# Mutating a minibinder against a galactitol-specific PTS IIA component

The target is the galactitol-specific IIA component of a PTS system from Bacillota.

Target sequence: MLKNYLNENCILLRPEVDDKFKLLGNMSDLLMREGYVTEDFGQRVIEREKVFPTGLPMEKVGFAIPHADVKYVKKSGLCIAILDKPISFFRMDDNNVAIDIDFVVMIAMKNPDEQLKTLQSLIDSFNNIEGWLELRRVSRVQEAIERLKELFKSFSPN

Starting minibinder sequence: MSKEEKRLKKIEELEEEIKEGFKELDKEQEKAEKAGKPTKEMREAAYNLKMLIFEYIKEKNKNQ

Backbone model:
Amino acid sequence: MLKNYLNENCILLRPEVDDKFKLLGNMSDLLMREGYVTEDFGQRVIEREKVFPTGLPMEKVGFAIPHADVKYVKKSGLCIAILDKPISFFRMDDNNVAIDIDFVVMIAMKNPDEQLKTLQSLIDSFNNIEGWLELRRVSRVQEAIERLKELFKSFSPN
Amino acid sequence: MSKEEKRLKKIEELEEEIKEGFKELDKEQEKAEKAGKPTKEMREAAYNLKMLIFEYIKEKNKNQ
Repeated sequence: MLKNYLNENCILLRPEVDDKFKLLGNMSDLLMREGYVTEDFGQRVIEREKVFPTGLPMEKVGFAIPHADVKYVKKSGLCIAILDKPISFFRMDDNNVAIDIDFVVMIAMKNPDEQLKTLQSLIDSFNNIEGWLELRRVSRVQEAIERLKELFKSFSPN
Repeated sequence: MSKEEKRLKKIEELEEEIKEGFKELDKEQEKAEKAGKPTKEMREAAYNLKMLIFEYIKEKNKNQ
């Protein structure tokens, strides 16, 4: 379940950073401190983003889904940055086109099956534009967690 | 086979190809790290994987 990968200590609510690679480093550091990834993970994410940009433009919002080899992951989790000032990433489908990113969802999955399922679930959740827009209005990380749990419920079997 | 059945079958095929694409990118990135710079093979693996992901997104969004 995608919601099972949420940790309030791995949510950055409107971080004061305007550089893509500094943001990715900060997010990777949180995952490492919380026991999700090895200390090498952040470097691998940054190097992969340079060759495989992960920016996805949706209606009204931009998403990025940075990741690295599953071997750098100790336990499965997500780190999510909710940006007040968009940060520029390159588009996945056109590496020469920069787009404004509103949400960065860093993926740390232990194995390829979880990574594929997480990718699928996130792409599906990105279609809920109104839900993600409402997430931008939260004032506390715990409120962000509650909203994310609702966003991610649509991927649970019923 | 119906249009929806063909779509679902294509999605399943893409899921397997995407999983293999990640494995290939992981392998080529490790070689590139040992070489100290991005390689042609890593860039090719990245290109192939992104094409699969966009085909998958396209198939998922048909009939919406």

Every structure here, and every verdict on whether a mutation strengthens, weakens or preserves binding, is computed rather than measured.

1. Q: Assume Q29G and Y47N are introduced into the starting binder. Is binding predicted to drop? A: No, it's predicted to rise. In the binder's first helix, Gln29 hydrogen-bonds to the target's Arg48 and the backbone of Arg44, whereas glycine only grazes Asp69. In the second helix, Tyr47 has no steady partner, and asparagine just brushes the target's Asn95. New interactions elsewhere may explain the gain, including a salt bridge from binder Glu33 to target Lys71. Neither mutation can be credited alone, and both carry forward.

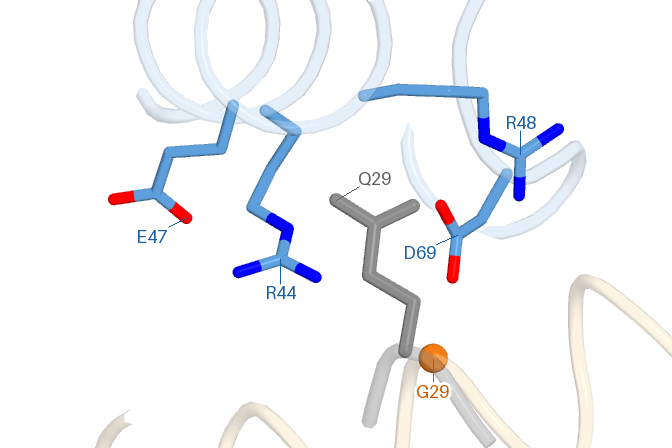
Q29G near the target's Arg44, Arg48 and Asp69, with the old side chain in gray, the new one in orange and target residues in blue. Only one of the repeated predictions is pictured each time, with dashes for its possible hydrogen bonds; the text follows the consensus of the predictions, so the two can differ.

2. Q: R43L: good idea or bad idea for binding? A: Neither, really. Predicted binding holds about steady. The binder's Arg43 hardly reaches the target's Val51, while leucine rests against it. That is a natural hydrophobic pairing, but binder Pro38 loses Val51 and binder Ala46 loses the neighboring Phe52, which may cancel the benefit. The best design so far keeps Arg43.

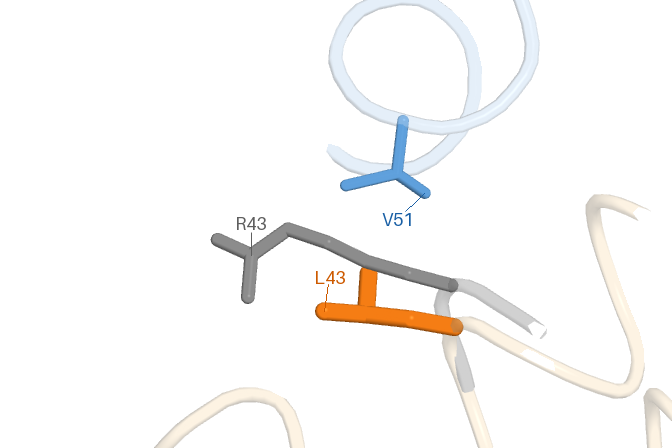
R43L beside the target's Val51.

3. Q: What happens to affinity when F54W is introduced into the binder? A: Predicted affinity rises. In the best design so far, Phe54 touches only the target's Asp93. Tryptophan spreads across Leu56, Pro57, Arg91, Met92 and Asp93, and also hydrogen-bonds to Asp93. Its larger ring system, which carries an NH donor, seems well suited to this partly greasy, partly polar patch. F54W is kept.

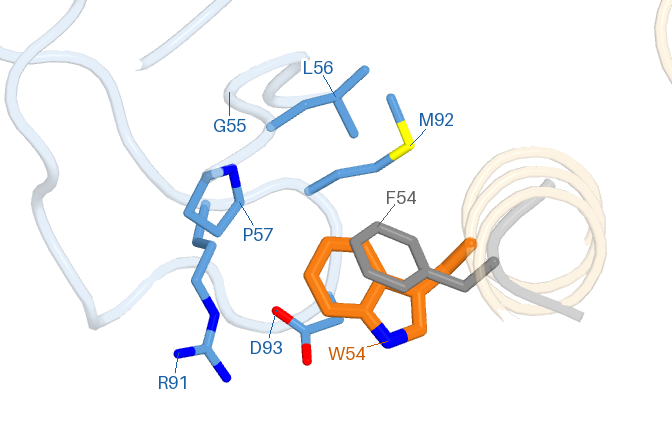
F54W with the target's Leu56, Pro57, Arg91, Met92 and Asp93.

4. Q: Suppose the binder gets F22Q. Is binding predicted to drop? A: Yes, it's predicted to drop sharply. The binder's Phe22 lies against the target's Gln115. With glutamine there, the binder cannot be placed reliably on the target, so there are no new contacts to compare. A flexible polar amide is probably a poor substitute for a broad nonpolar ring. Phe22 stays.

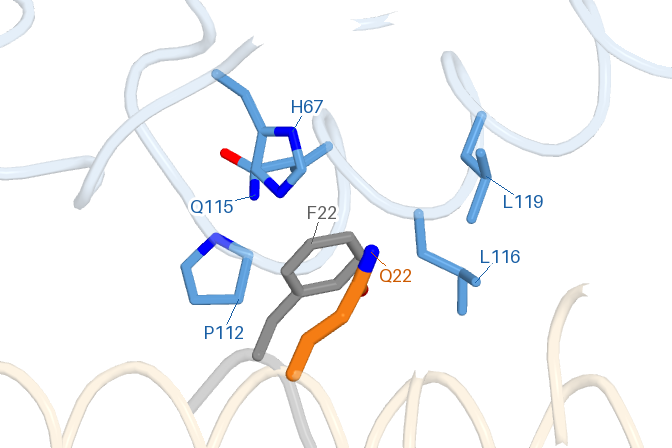
F22Q among the target's His67, Pro112, Gln115, Leu116 and Leu119.

5. Q: Is Y56N a good or a bad idea for binding? A: Bad, by the prediction: binding falls a long way. The binder's Tyr56 leans on the target's Gln120, and the asparagine version yields no trustworthy model of the complex. Asparagine can still form hydrogen bonds, but it likely lacks the reach and packing surface of tyrosine. The mutation is dropped.

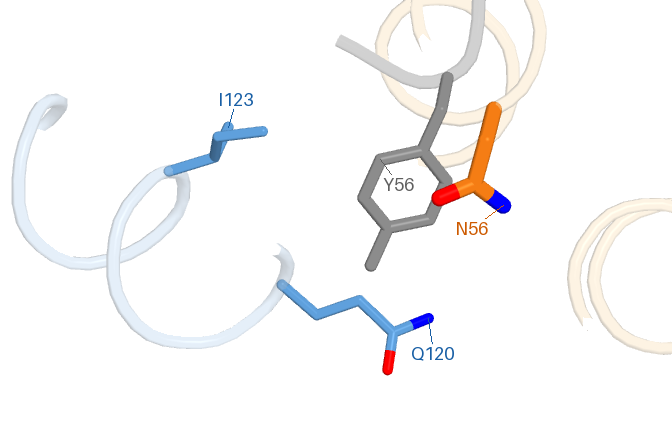
Y56N near the target's Gln120 and Ile123.

6. Q: What happens to affinity when I18M and L25F go in together? A: Predicted affinity falls steeply. The binder's Ile18 touches the target's Leu116 and Leu119, and methionine keeps only Leu116. Phe25 meets the same target residues as Leu25, Arg48 and Phe52. Although some packing appears elsewhere, binder Glu15 stops packing against target Leu116, as does binder Lys19 against Pro112 and Asp113. The new shapes may shift the first helix, but either mutation could be responsible. Neither is kept.

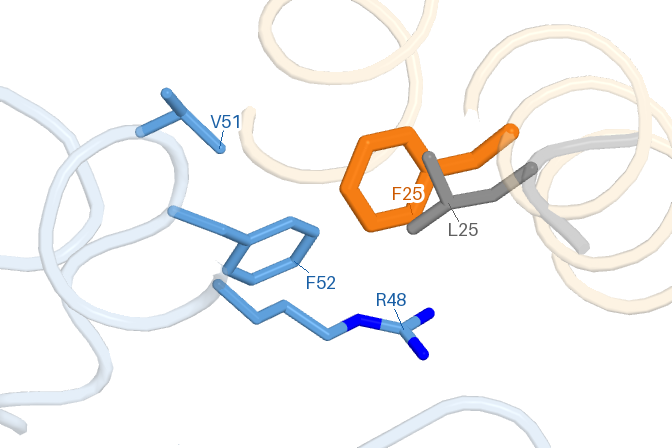
L25F beside the target's Arg48, Val51 and Phe52.

7. Q: Assume E15A and R43L are introduced. Is binding predicted to drop? A: No, it's predicted to rise. Alanine gives up binder Glu15's hydrogen bond to the target's Gln120 but still touches Leu116, and binder Tyr56 now hydrogen-bonds to Gln120. Leu43 settles against the target's Val51, where Arg43 has no lasting contact. R43L alone makes little difference in design 2, which points toward E15A or the combination, though that comparison predates Trp54. Both mutations carry forward.

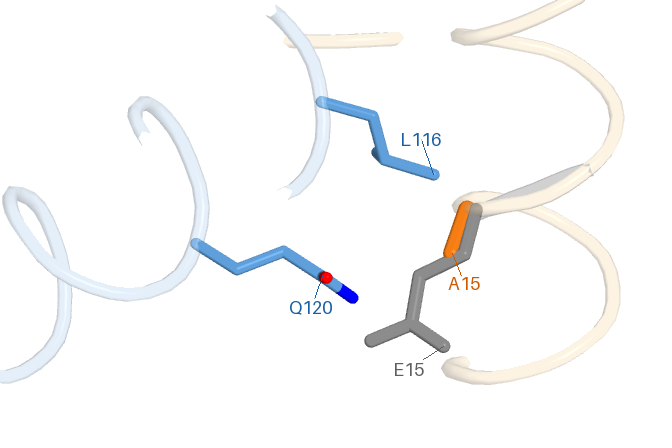
E15A with the target's Leu116 and Gln120.

8. Q: How about L25A with I53L: good idea or bad idea? A: A bad one, with a large predicted loss of binding. The binder's Leu25 sits against the target's Arg48 and Phe52, and its Ile53 against Met92 and Leu119. The mutant has no dependable bound arrangement. Alanine removes much of one hydrophobic side chain and leucine reshapes another, so packing may suffer on both helices at once. Both mutations are discarded.

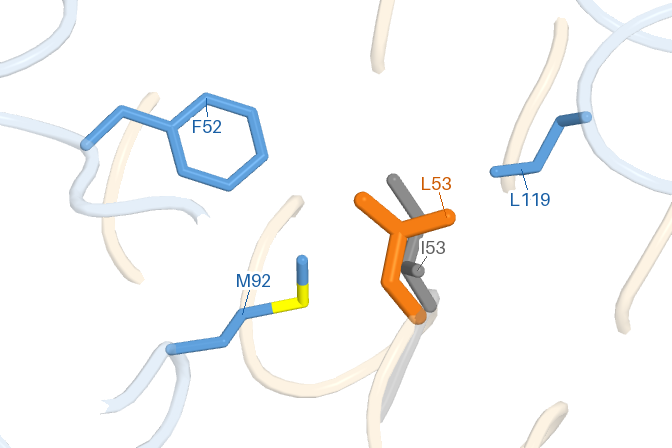
I53L near the target's Phe52, Met92 and Leu119.

9. Q: What does D26S do to affinity for the target? A: Predicted affinity falls sharply. The binder's Asp26 sits close to a like charge, the target's Asp69, and hydrogen-bonds to the backbone of Val70. Serine removes the repulsion and hydrogen-bonds to Asp69, which looks attractive on paper. However, the backbone bond disappears, binder Ile18 loses target Leu119, and binder Lys19 loses target Pro112. In this setting those losses may outweigh the relief. Asp26 stays.

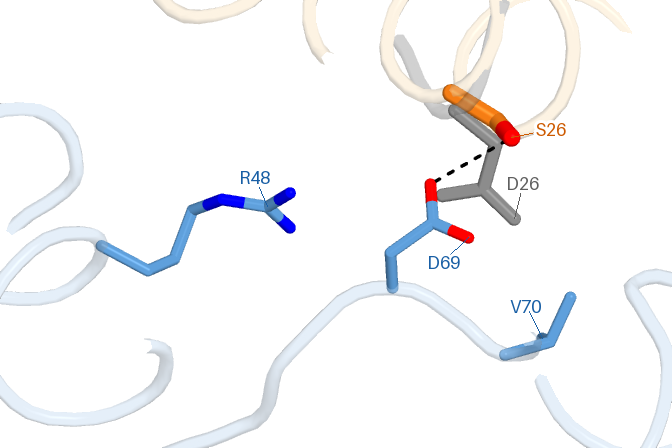
D26S with the target's Arg48, Asp69 and Val70.

10. Q: Suppose A15I and L43F are introduced. Is binding predicted to drop? A: Yes, it's predicted to drop. The binder's Ile15 adds the target's Gln120 to alanine's contact with Leu116, while Phe43 touches target Val51 just as leucine does. Elsewhere, binder Phe22 takes over target Leu119 from Ile18, but Lys19 loses target Pro112 and Asp26 loses its backbone hydrogen bond. The extra bulk may disturb how the binder sits. Neither mutation is kept.

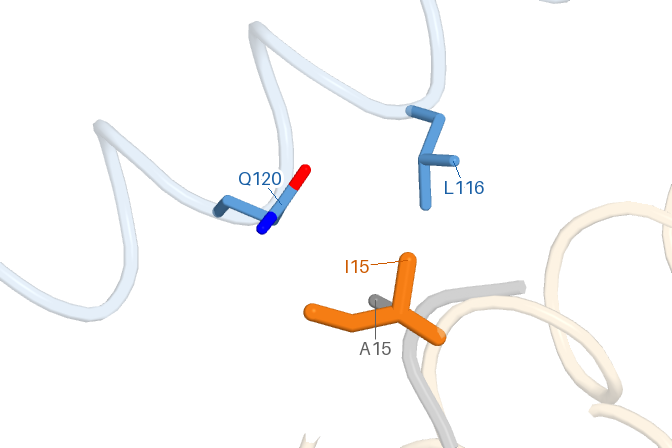
A15I beside the target's Leu116 and Gln120.

11. Q: Y56H: good idea or bad idea for binding? A: Bad idea; modelled binding drops steeply. Histidine preserves binder Tyr56's hydrogen bond and packing with the target's Gln120, but no longer reaches Ile123. Binder Trp54 also loses target Arg91 and Met92, and binder Lys19 loses Leu116. Together with Y56N, this suggests that hydrogen bonding is not enough here and that the larger ring matters. Tyr56 stays.

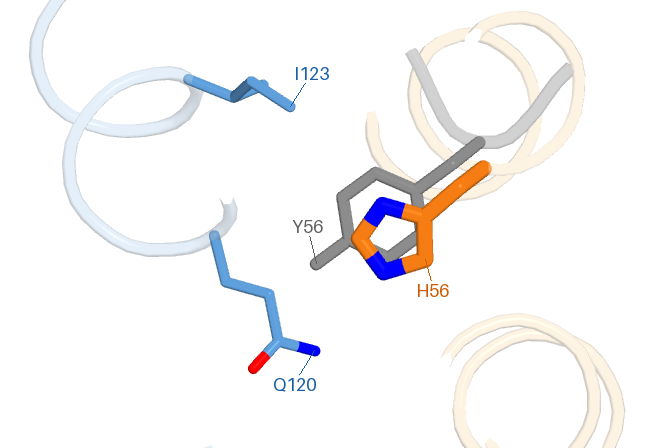
Y56H with the target's Gln120 and Ile123.

12. Q: What happens to affinity when D26W and Q64K are introduced? A: Predicted affinity falls a long way. The binder's Trp26 touches the target's Asp69, Val70, Asn111, Pro112 and Gln115, but lacks aspartate's hydrogen bond to the Val70 backbone. At the binder's tail, Gln64 skims the target's Asn127 and lysine finds no stable partner. A bulky ring may be costly in such polar surroundings, though the two effects cannot be separated. The best design so far is unchanged.

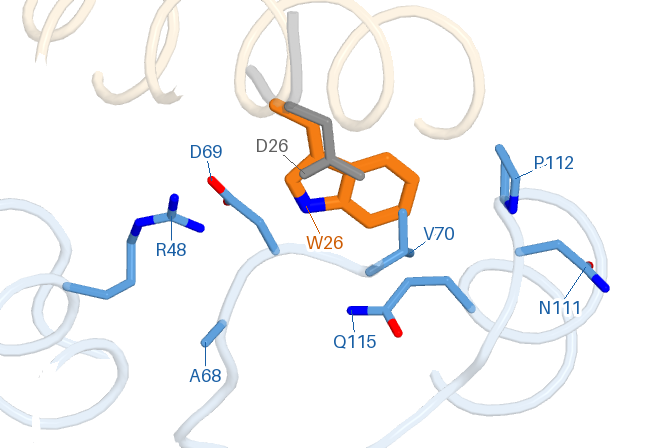
D26W among the target's Asp69, Val70, Asn111, Pro112 and Gln115.

13. Q: Assume K19L and G29E are introduced. Is binding predicted to drop? A: No, it's predicted to rise. Leucine forfeits binder Lys19's salt bridge to the target's Asp113 and its contact with Leu116, yet still covers Pro112 and Asp113. Glu29 makes a salt bridge to target Arg48 that glycine cannot, despite lying near the negative Asp69. Binder Phe22 gains target Leu119, while Asp26 loses its backbone bond. The new charge pair and packing plausibly outweigh the losses, and both mutations carry forward.

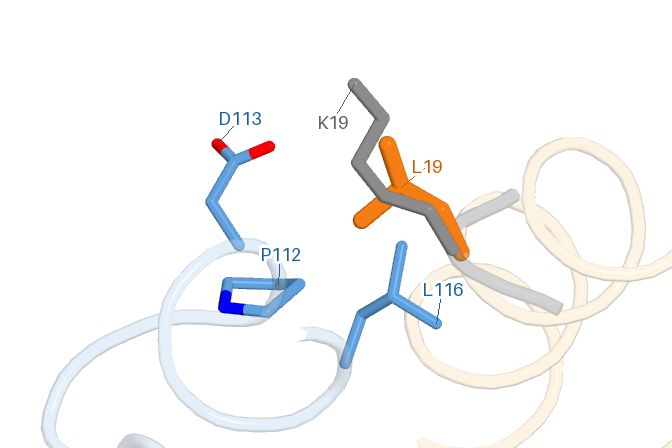
K19L beside the target's Pro112, Asp113 and Leu116.

14. Q: D26S plus E30R: good idea or bad idea? A: Neither, really. Predicted binding stays about level. At binder position 26, serine trades a salt bridge with the target's Arg48 for a hydrogen bond to Asp69. At position 30, arginine swaps glutamate's salt bridge with target Lys71 for one with Asp69. D26S is costly in design 9, so Arg30 may compensate here, or Glu29's hold on Arg48 may make Asp26 less important. The pair is not adopted.

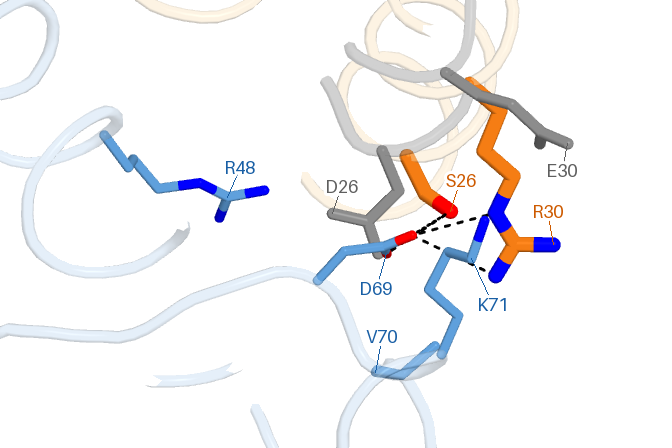
D26S and E30R with the target's Arg48, Asp69, Val70 and Lys71.

15. Q: What happens to affinity with A15G and I53L? A: Predicted affinity falls. The binder's Ala15 rests on the target's Leu116, whereas glycine only brushes Leu116 and Gln120 and also tends to destabilize helices. Leu53 keeps isoleucine's contact with target Met92 but misses Leu119. Thinner hydrophobic packing at either site could explain the decline, despite some contacts gained elsewhere. Ala15 and Ile53 stay.

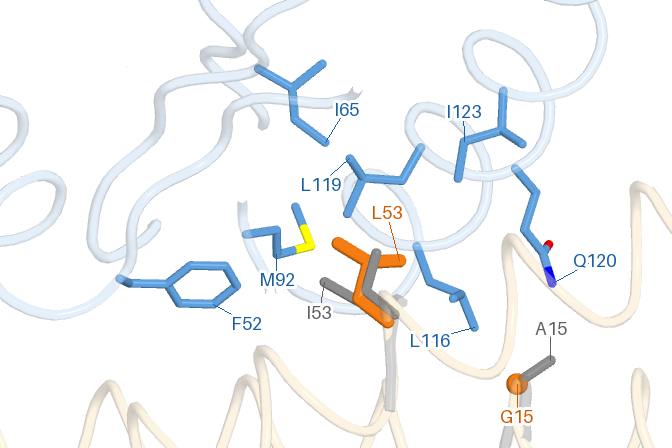
I53L and A15G near the target's Phe52, Met92, Leu116, Leu119 and Gln120.

16. Q: Suppose L19M and F22G are introduced. Is binding predicted to drop? A: Yes, and the predicted drop is large. The binder's Leu19 covers the target's Pro112 and Asp113, and its Phe22 covers Gln115 and Leu119. No convincing complex emerges for the mutant. Given the result for F22Q, loss of the ring is the likelier cause, although L19M is not tested alone. Neither is kept.

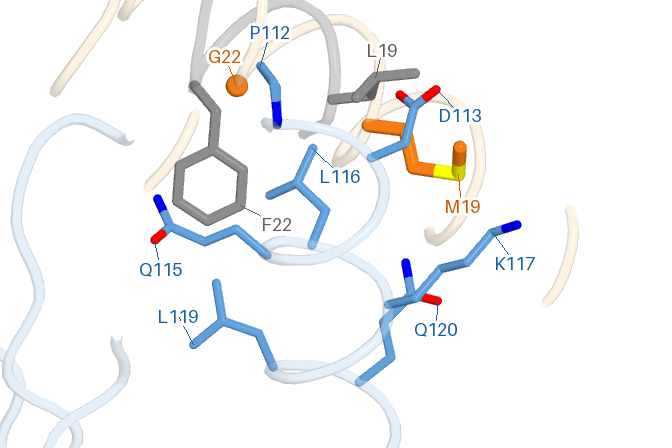
L19M and F22G with the target's Pro112, Asp113, Gln115, Leu116 and Leu119.

17. Q: Is L49F a good or a bad idea for binding? A: A bad idea; predicted binding drops. Leucine and phenylalanine at binder position 49 both meet the target's Phe52, and the mutant even adds interactions elsewhere, such as a hydrogen bond from binder Trp54 to target Asp93. The contacts don't explain this result. Leu49 stays.

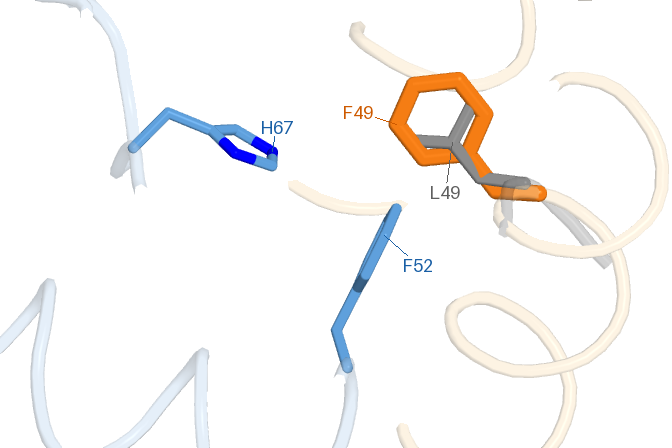
L49F beside the target's Phe52 and His67.

18. Q: What happens to affinity when L19M and F22M are introduced? A: Predicted affinity falls. The binder's Met19 retains leucine's contacts with the target's Pro112 and Asp113 and adds Leu116. Met22 keeps target Gln115 but loses phenylalanine's reach to Leu119. The setback is milder than in design 16, which differs only in having Gly22, so a hydrophobic chain seems to replace part of what the ring provides. Neither mutation carries forward.

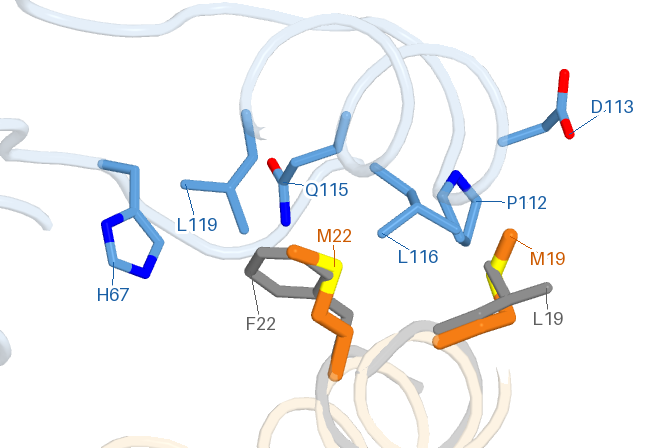
F22M and L19M among the target's Pro112, Asp113, Gln115, Leu116 and Leu119.

The best design overall is design 13, which is predicted to bind far better than the starting binder and has a confidently modelled interface. It carries E15A, K19L, Q29E (by way of glycine), R43L, Y47N and F54W.

Final sequence: MSKEEKRLKKIEELAEEILEGFKELDKEEEKAEKAGKPTKEMLEAANNLKMLIWEYIKEKNKNQ

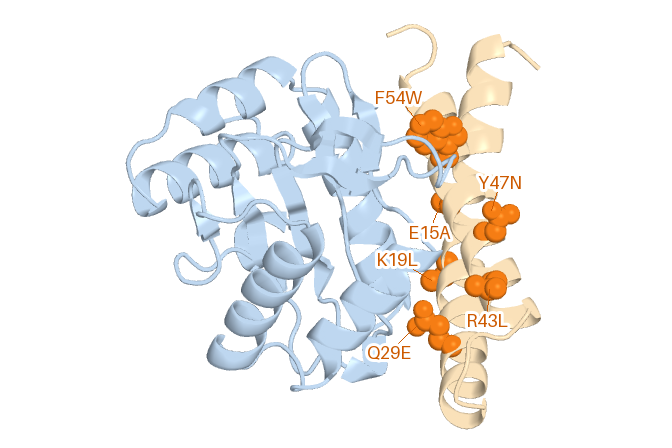
The whole final complex, with the target in pale blue, the binder in pale orange and the side chains that differ from the start as orange spheres.

For this target, the predictions favor three aromatic anchors on the binder: Phe22 against the target's Gln115 and Leu119, Trp54 across the patch around Leu56 and Met92, and Tyr56 against Gln120 and Ile123. Around them, they favor moderately sized aliphatic side chains, with the binder's Ile18 on target Leu116, its Leu25 and Leu49 on Phe52, and its Ile53 on Met92 and Leu119. A small alanine at binder position 15 and leucines at 19 and 43 also fit, though most of the evidence on aliphatic residues comes from paired mutations.

Along the polar edge, the favored design sets binder Asp26 and Glu29 against the target's Arg48, and binder Glu30 and Glu33 against its Lys71. There is some freedom here, since Ser26 with Arg30 is predicted to do about as well in the final design. The predictions argue against shrinking the anchors at 22 and 56, against phenylalanine at 49, and against the tested pairs that add bulk at 15, 25, 26 or 43 or pare back 15 or 25. Touching more of the target does not by itself improve predicted binding.